# Mutating a helical minibinder against a bacterial DUF4258 protein

The surface this binder covers on a bacterial DUF4258 domain-containing protein is strongly acidic. It includes a helix where glutamates and aspartates surround exposed leucine and isoleucine side chains, a pair of neighboring loops, and the C-terminal tail. The 87-residue minibinder meets it mainly with helices 3 and 4.

Target: MSFVQFPFQSQKLHWTDHAKMKMSFYGLSENRVKRVLRNPKRYEEGVLEKAVALMQPTSIKNREGKETWNQEIWVMILKAGGKTKVISVWRYPGVAPERSPVPKEILDELIEQEDEFLPEIA

Starting binder: NNSNPLEGSAFLKSPEGKALFAAALAELRRRLRRLGRSADYRELRRDLLRSARREMAARGASFRAQSEFLQEFRREFRDEYEKVQQQ

Folding the sequences together gives this model.
């Protein structure tokens, strides 16, 4: 059944080795990551040109008309060469702050892994 | 002026942001003069980006300010590196 195995997801999403390692570390399946990408609650631009970090809370509670949650799942994608690459994922305990939404450890990891997901110099 | 020097493009225009960017560029040029055409693009970029991010983090720069700084620095890095490779 060729259209059931339609390469939509594999051709549309490319998974870097770093992202796969992070998904294993955090216990995040591809389907869980795709759920974040389809229905994010928050996004942050600007870590790298054409990179976006997207977030979905693991559960939402309503207290006194305000939404809150205990954990967030974050996915970072990079759009390059007509492809969308998943370059990192992580879990954040609580609500990530407005001023520093991406943890320092993630920013350092992305710099260290930049070679895997940016084009080489010709 | 009312700009927050730790925010995005306002940071790059602030005295502190300008000094940090100039220092990062000076270090880049110094390393390229020493290494010449033997400079490893990815290793050098990784080292300098990491150093700049840590300097900005130590000063409490916002995520947006760090991001704009590093995006501009990547552009300057590429330009400087390519000049040396064509010598």

Every structure and binding outcome here is computed, with no laboratory measurement behind it. Each mutant is built on, and compared with, the best design so far, called the incumbent. Mutations always refer to the binder.

## R42Y+R45L+R46Y+R75K

On helix 3, R42 forms salt bridges with the target's D115 and E120, R45 with E114 and D115, and R46 with D115. R75 on helix 4 has no lasting contact. Can bulky neutral residues replace the helix 3 arginines?

Result: Predicted binding is weaker, and the mutant has no reliable placement. Losing positive charge opposite an acidic patch is the likely cause, though no mutation is isolated.

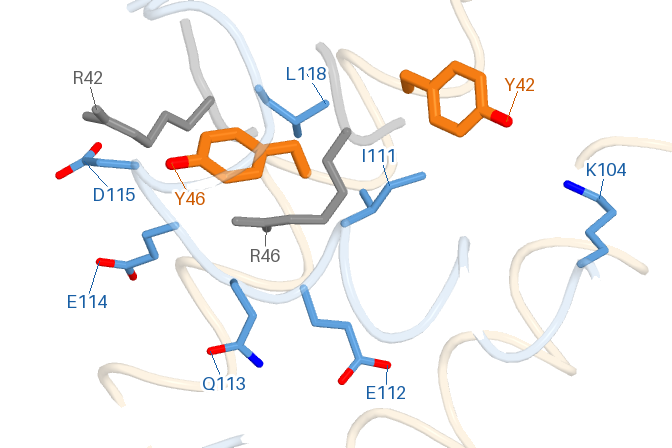
R42Y and R46Y near target I111, E112 and D115, with old side chains gray, new ones orange and target residues blue. Each close-up shows one of several predicted models, with close polar atoms joined by dashes; a bond that most other predictions lack is treated as absent in the text.

## R42N+R46F+R53H+F63A

R42 and R46 face the target's D115, while R53 pairs with D108 and lies against L107 and I111. At the start of helix 4, F63 nestles among target V47, P101, V102 and L107. What happens when all four change?

Result: This is expected to be a weaker binder, with an uncertain docking position. It plausibly suffers from both lost charge and the space left by alanine.

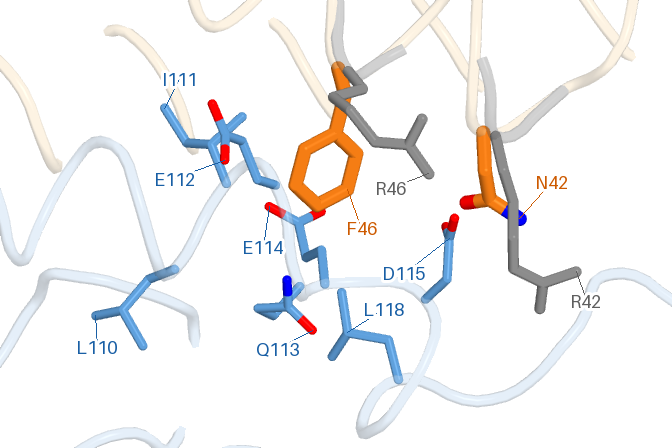
R42N and R46F overlaid on the incumbent's pose, beside target I111, E112 and D115.

## F63Q

Besides filling that mostly nonpolar niche, F63 makes a backbone hydrogen bond with the target's R99. How does a polar side chain fare here?

Result: Predicted binding is stronger, and F63Q is carried forward. Q63 keeps those contacts, adds S100, and hydrogen-bonds to the backbone of V102. Glutamine probably suits the site because it can fill space while satisfying an exposed backbone group. Binder R64 and S67 also gain contacts with the target's G46–V47 loop, although R42 and R46 each lose a salt bridge.

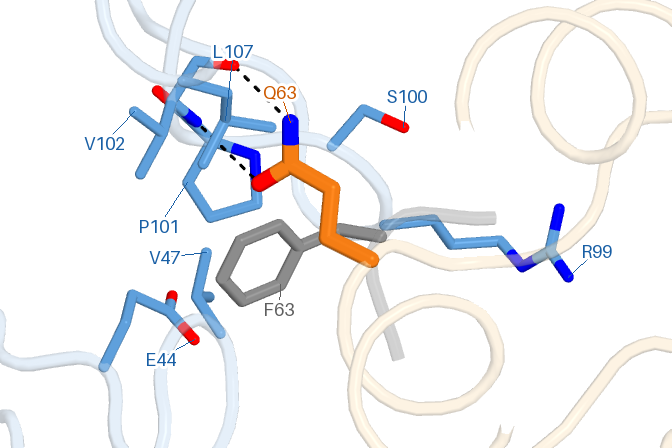
F63Q among target V47, S100, P101, V102 and L107.

## R46Q+R50I

In this incumbent, helix 3 residues R46 and R50 rest against the target's E112 and D108, respectively, without salt bridges. Do neutral residues serve better?

Result: The pair is predicted to be very helpful, and both mutations join the incumbent. Q46 hydrogen-bonds to the backbone of E112, while I50 sits against D108, I111 and E112. Isoleucine may cover the nonpolar part of this helix more snugly, but the two contributions cannot be separated.

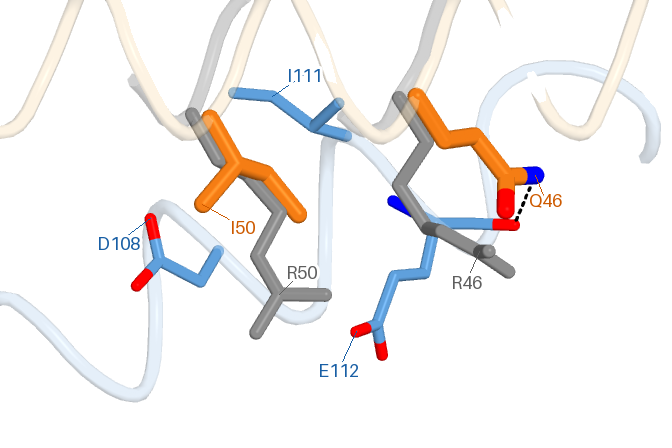
R46Q and R50I facing target D108, I111 and E112.

## L6W+R64H

L6, in the N-terminal loop, hydrogen-bonds through its backbone to the target's R99. R64 on helix 4 pairs with E44, bonds to the E45 backbone and touches G46. Do these positions accept rings?

Result: Predicted binding is essentially unchanged, so the incumbent stays. W6 has no persistent contact, and H64 makes only a hydrogen bond to the G46 backbone. The original contacts appear dispensable here.

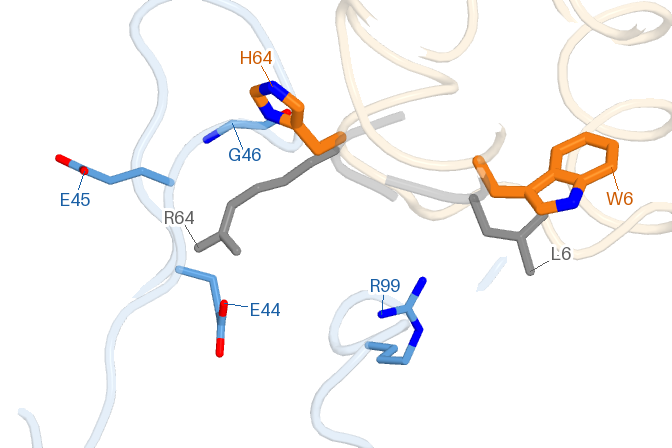
L6W and R64H with target E44, E45, G46 and R99.

## Q63D

Q63 touches the target's V47, S100, V102 and L107 and bonds to the backbones of R99 and V102. Can aspartate do the same job?

Result: Q63D is predicted to be very harmful, leaving no dependable model of the complex. Aspartate is shorter than glutamine or phenylalanine, cannot donate a side-chain hydrogen bond, and would put negative charge into a partly nonpolar niche on an acidic target.

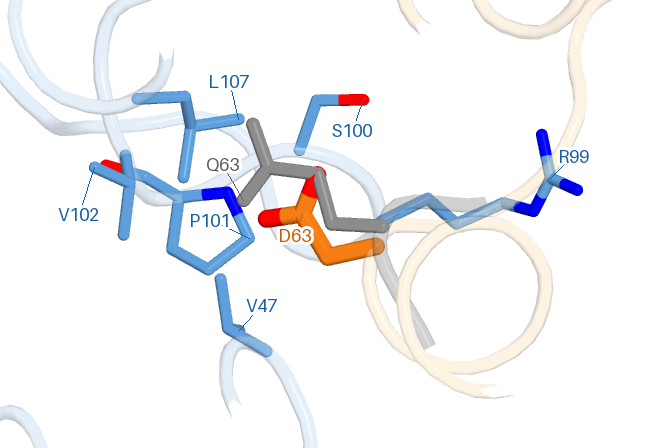
Q63D overlaid on the incumbent's pose, near target V47, V102 and L107.

## R42H+Q46R+I50R+S67L

R42 pairs with the target's D115, Q46 bonds to E112, and I50 covers D108, I111 and E112. On helix 4, S67 hydrogen-bonds to the backbones of G46 and V47. How do the original arginines fare alongside histidine and leucine?

Result: The mutant is expected to be a weaker binder. R46 and R50 both pair with E112, but H42 merely touches D115, and L67 leans on G46 and V47 without hydrogen bonds. The new salt bridges apparently fail to offset the lost bonds and isoleucine packing.

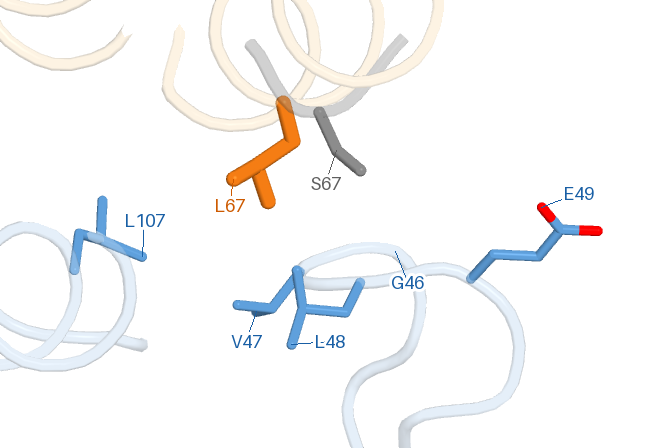
S67L beside target G46 and V47.

## E7K+I50L+R53H+Q63I

E7 in the N-terminal loop pairs with the target's R99. I50 and R53 both contact D108, and Q63 bonds to V102. Is a charge reversal tolerated with these three replacements?

Result: Predicted binding is much weaker, and the binder's position becomes unclear. Isoleucine cannot make the side-chain hydrogen bond of Q63, but the likely loss of the E7 and R53 salt bridges could matter too.

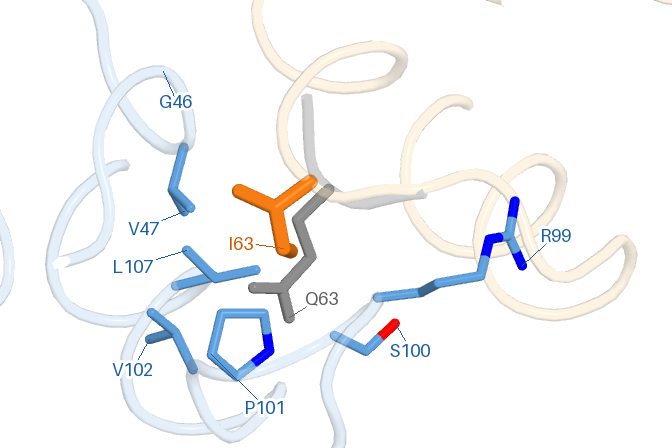
Q63I overlaid on the incumbent's pose, among target V47, V102 and L107.

## E7S+Q46R+Q63R+Q71A

E7 pairs with the target's R99, Q46 contacts E112, Q63 occupies its niche, and Q71 on helix 4 touches E49. Does an acidic target welcome more positive charge?

Result: This set is predicted to be very harmful, and no convincing complex emerges. Arginine may be too long and too charged for position 63, although any of the four could contribute.

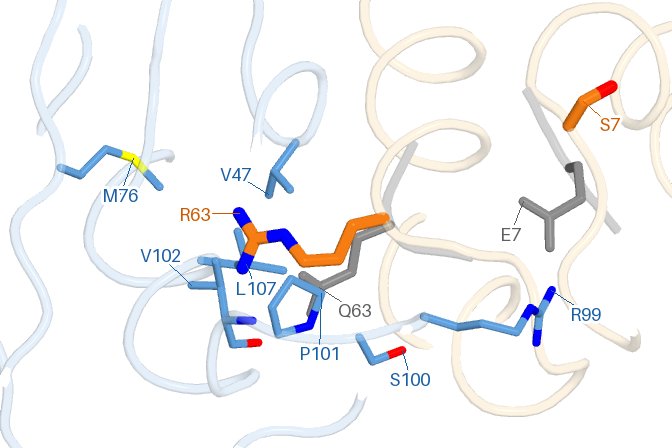
Q63R and E7S overlaid on the incumbent's pose, near target V47, R99 and V102.

## R45K+I50M+S62T+Q63L

R45 pairs with the target's E114, I50 covers I111, loop residue S62 grazes R99, and Q63 bonds to V102. Are replacements of broadly similar size interchangeable with them?

Result: A much weaker binder is expected, with no trustworthy orientation. Leucine offers neither glutamine's amide nor phenylalanine's flat ring, which is one possible explanation.

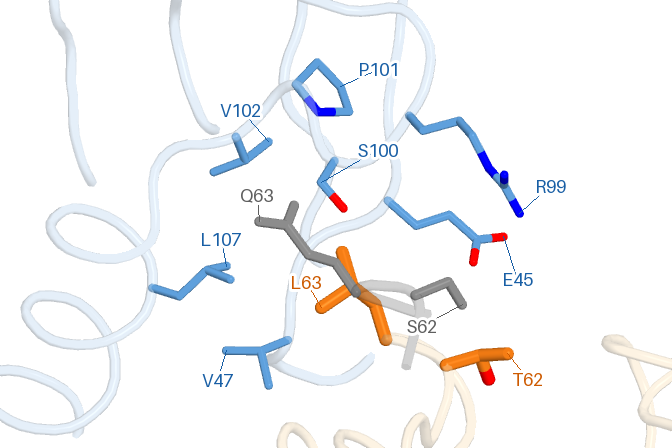
Q63L and S62T near target V47, R99 and V102.

## Y41Q+R42K+Q46W+Q63V

On helix 3, Y41 currently has no stable contact, R42 pairs with the target's D115, and both R42 and Q46 bond to the E112 backbone. Q63 reaches V102. What follows from reshaping both regions?

Result: Predicted binding is far weaker, and the docking is unresolved. Valine may underfill the niche, while the helix 3 mutations may disrupt the bonds to E112.

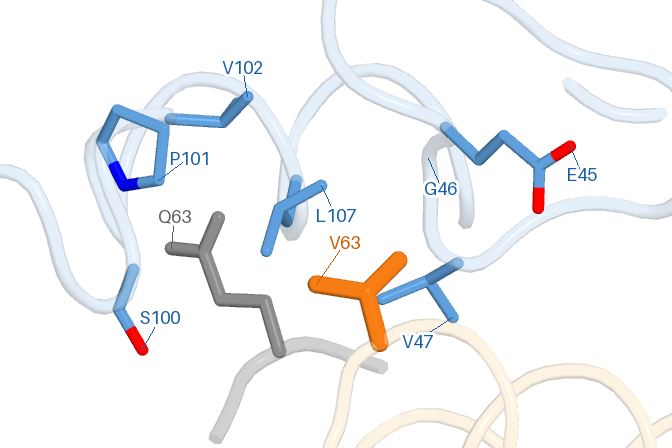
Q63V among target V47, P101, V102 and L107.

## G60D

G60, in the loop before helix 4, hydrogen-bonds through its backbone to the target's R99. Is there room for an acidic side chain?

Result: G60D is predicted to be harmless but no improvement, and is not kept. D60 retains the bond, presumably because it needs only backbone, and forms no salt bridge with R99.

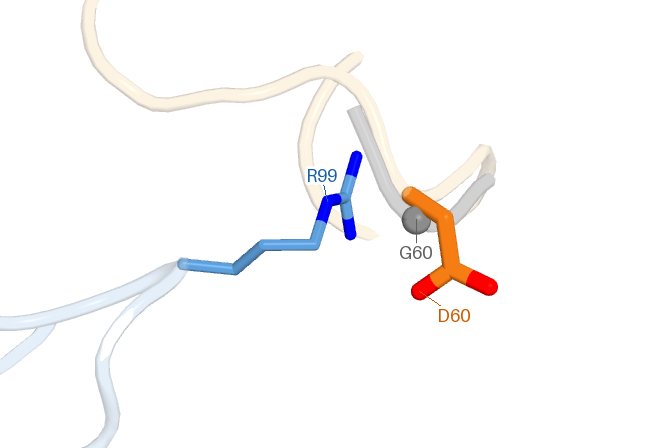
G60D next to target R99.

## A24G+Q46R+L49F+Y81W

On helix 3, Q46 bonds to the target's E112 and L49 rests on I111. Neither A24 on helix 2 nor Y81 on helix 4 consistently touches the target. How does this mix of interface and outlying mutations fare?

Result: The mutant is expected to be a stronger binder, and all four mutations are carried forward. R46 keeps the E112 backbone bond and adds a salt bridge with D115, while R42 loses its own. F49 only brushes I111, and G24 and W81 make no regular contact. Binder R45 and R53 gain contacts with I111, and R74 with I121.

No mutation can take sole credit, but the return of arginine suggests that R50I mattered more than R46Q earlier.

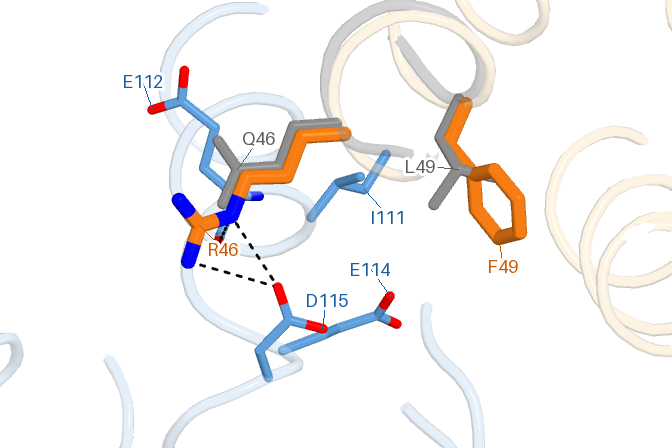
Q46R and L49F opposite target I111, E112 and D115.

## R45Y+R78I

R45 pairs with the target's E114 and D115 and bonds to the I111 backbone. R78 on helix 4 touches I121 and bonds to the backbones of I121 and A122. Can neutral residues hold these sites?

Result: Predicted binding is weaker. Y45 hydrogen-bonds to E114 and I78 still touches I121, but the original salt bridges and backbone bonds are gone, as is binder Y41's hold on A122. Packing seems a poor substitute for these polar links.

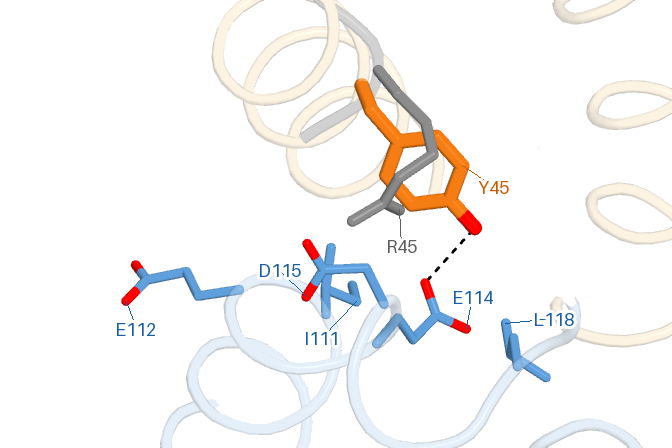
R45Y near target I111, E114 and D115.

## E7K

E7 forms a salt bridge with the target's R99. What does reversing its charge do alone?

Result: E7K is predicted to be harmful. K7 makes no sustained contact, consistent with lysine being repelled by R99. The target is acidic overall, but this spot appears to prefer an acidic partner.

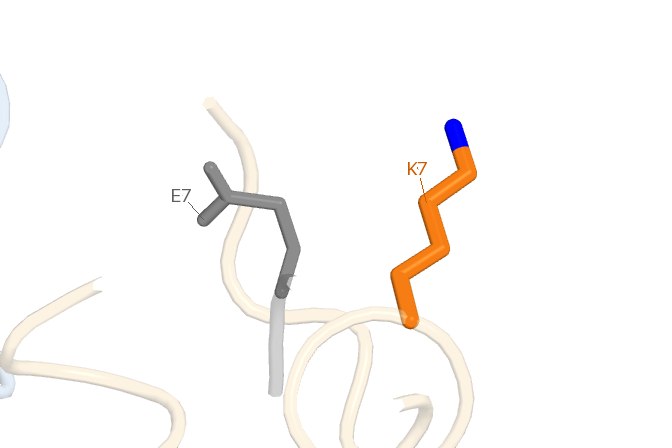
E7K with the old binder overlaid on the new pose, and no target residue near enough to draw.

## G60D+R78I

G60 bonds to the target's R99, and R78 holds the tail at I121 and A122. How do these two previously tried mutations combine?

Result: Together they are predicted to be very harmful, and the binder cannot be placed with confidence. Losing the tail hydrogen bonds may contribute, but the contacts do not explain so large a drop.

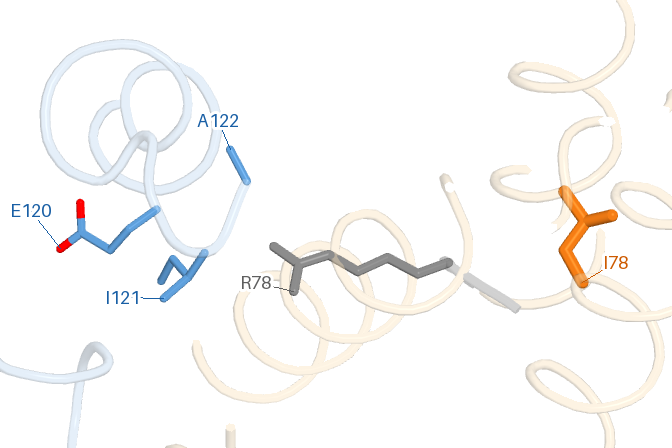
R78I overlaid on the incumbent's pose, beside target E120, I121 and A122.

## R42K+G60D

R42 now simply lies against the target's D115, and G60 bonds to R99. Can lysine stand in for arginine alongside the loop aspartate?

Result: Predicted binding is much weaker, again without a credible complex, and the contacts offer no clear reason. G60D was harmless only in an earlier incumbent, so either mutation, or the combination, could be responsible.

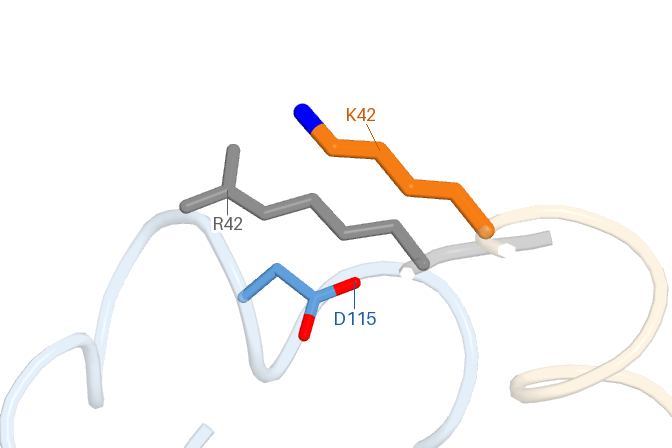
R42K overlaid on the incumbent's pose, next to target D115.

## What this target wants from a binder

The best design carries A24G+L49F+R50I+F63Q+Y81W, with position 46 back to arginine. It has a confidently modelled interface and is expected to be a much stronger binder than the start.

Final binder: NNSNPLEGSAFLKSPEGKALFAAGLAELRRRLRRLGRSADYRELRRDLFISARREMAARGASQRAQSEFLQEFRREFRDEWEKVQQQ

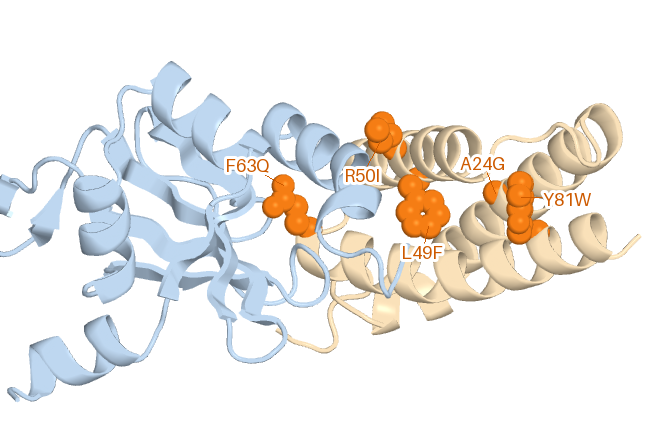
The final complex, with the target pale blue, the binder pale orange, and side chains that differ from the start as orange spheres.

The predictions favor glutamine at binder position 63, where it fits among target V47, V102 and L107 and bonds to the V102 backbone. Phenylalanine is workable, while aspartate is strongly disfavored. Alanine, isoleucine, leucine, valine and arginine appear only in mutants with weaker predicted binding, though always alongside other mutations.

Along helix 3, they favor isoleucine at 50 over target I111, flanked by arginines: R42, R45 and R46 around E112, E114 and D115, and R53 and R54 at D108. Position 46 also accepts glutamine. At the edges, they favor an acidic E7 opposite target R99, and hydrogen-bond donors at Y41, R74 and R78 for the tail. Positions 6 and 64 appear more forgiving.

The changes to avoid, on these predictions, are stripping the arginine cluster of its charge, placing lysine at 7 or aspartate at 63, and assuming that a once-harmless mutation such as G60D stays harmless in a new combination.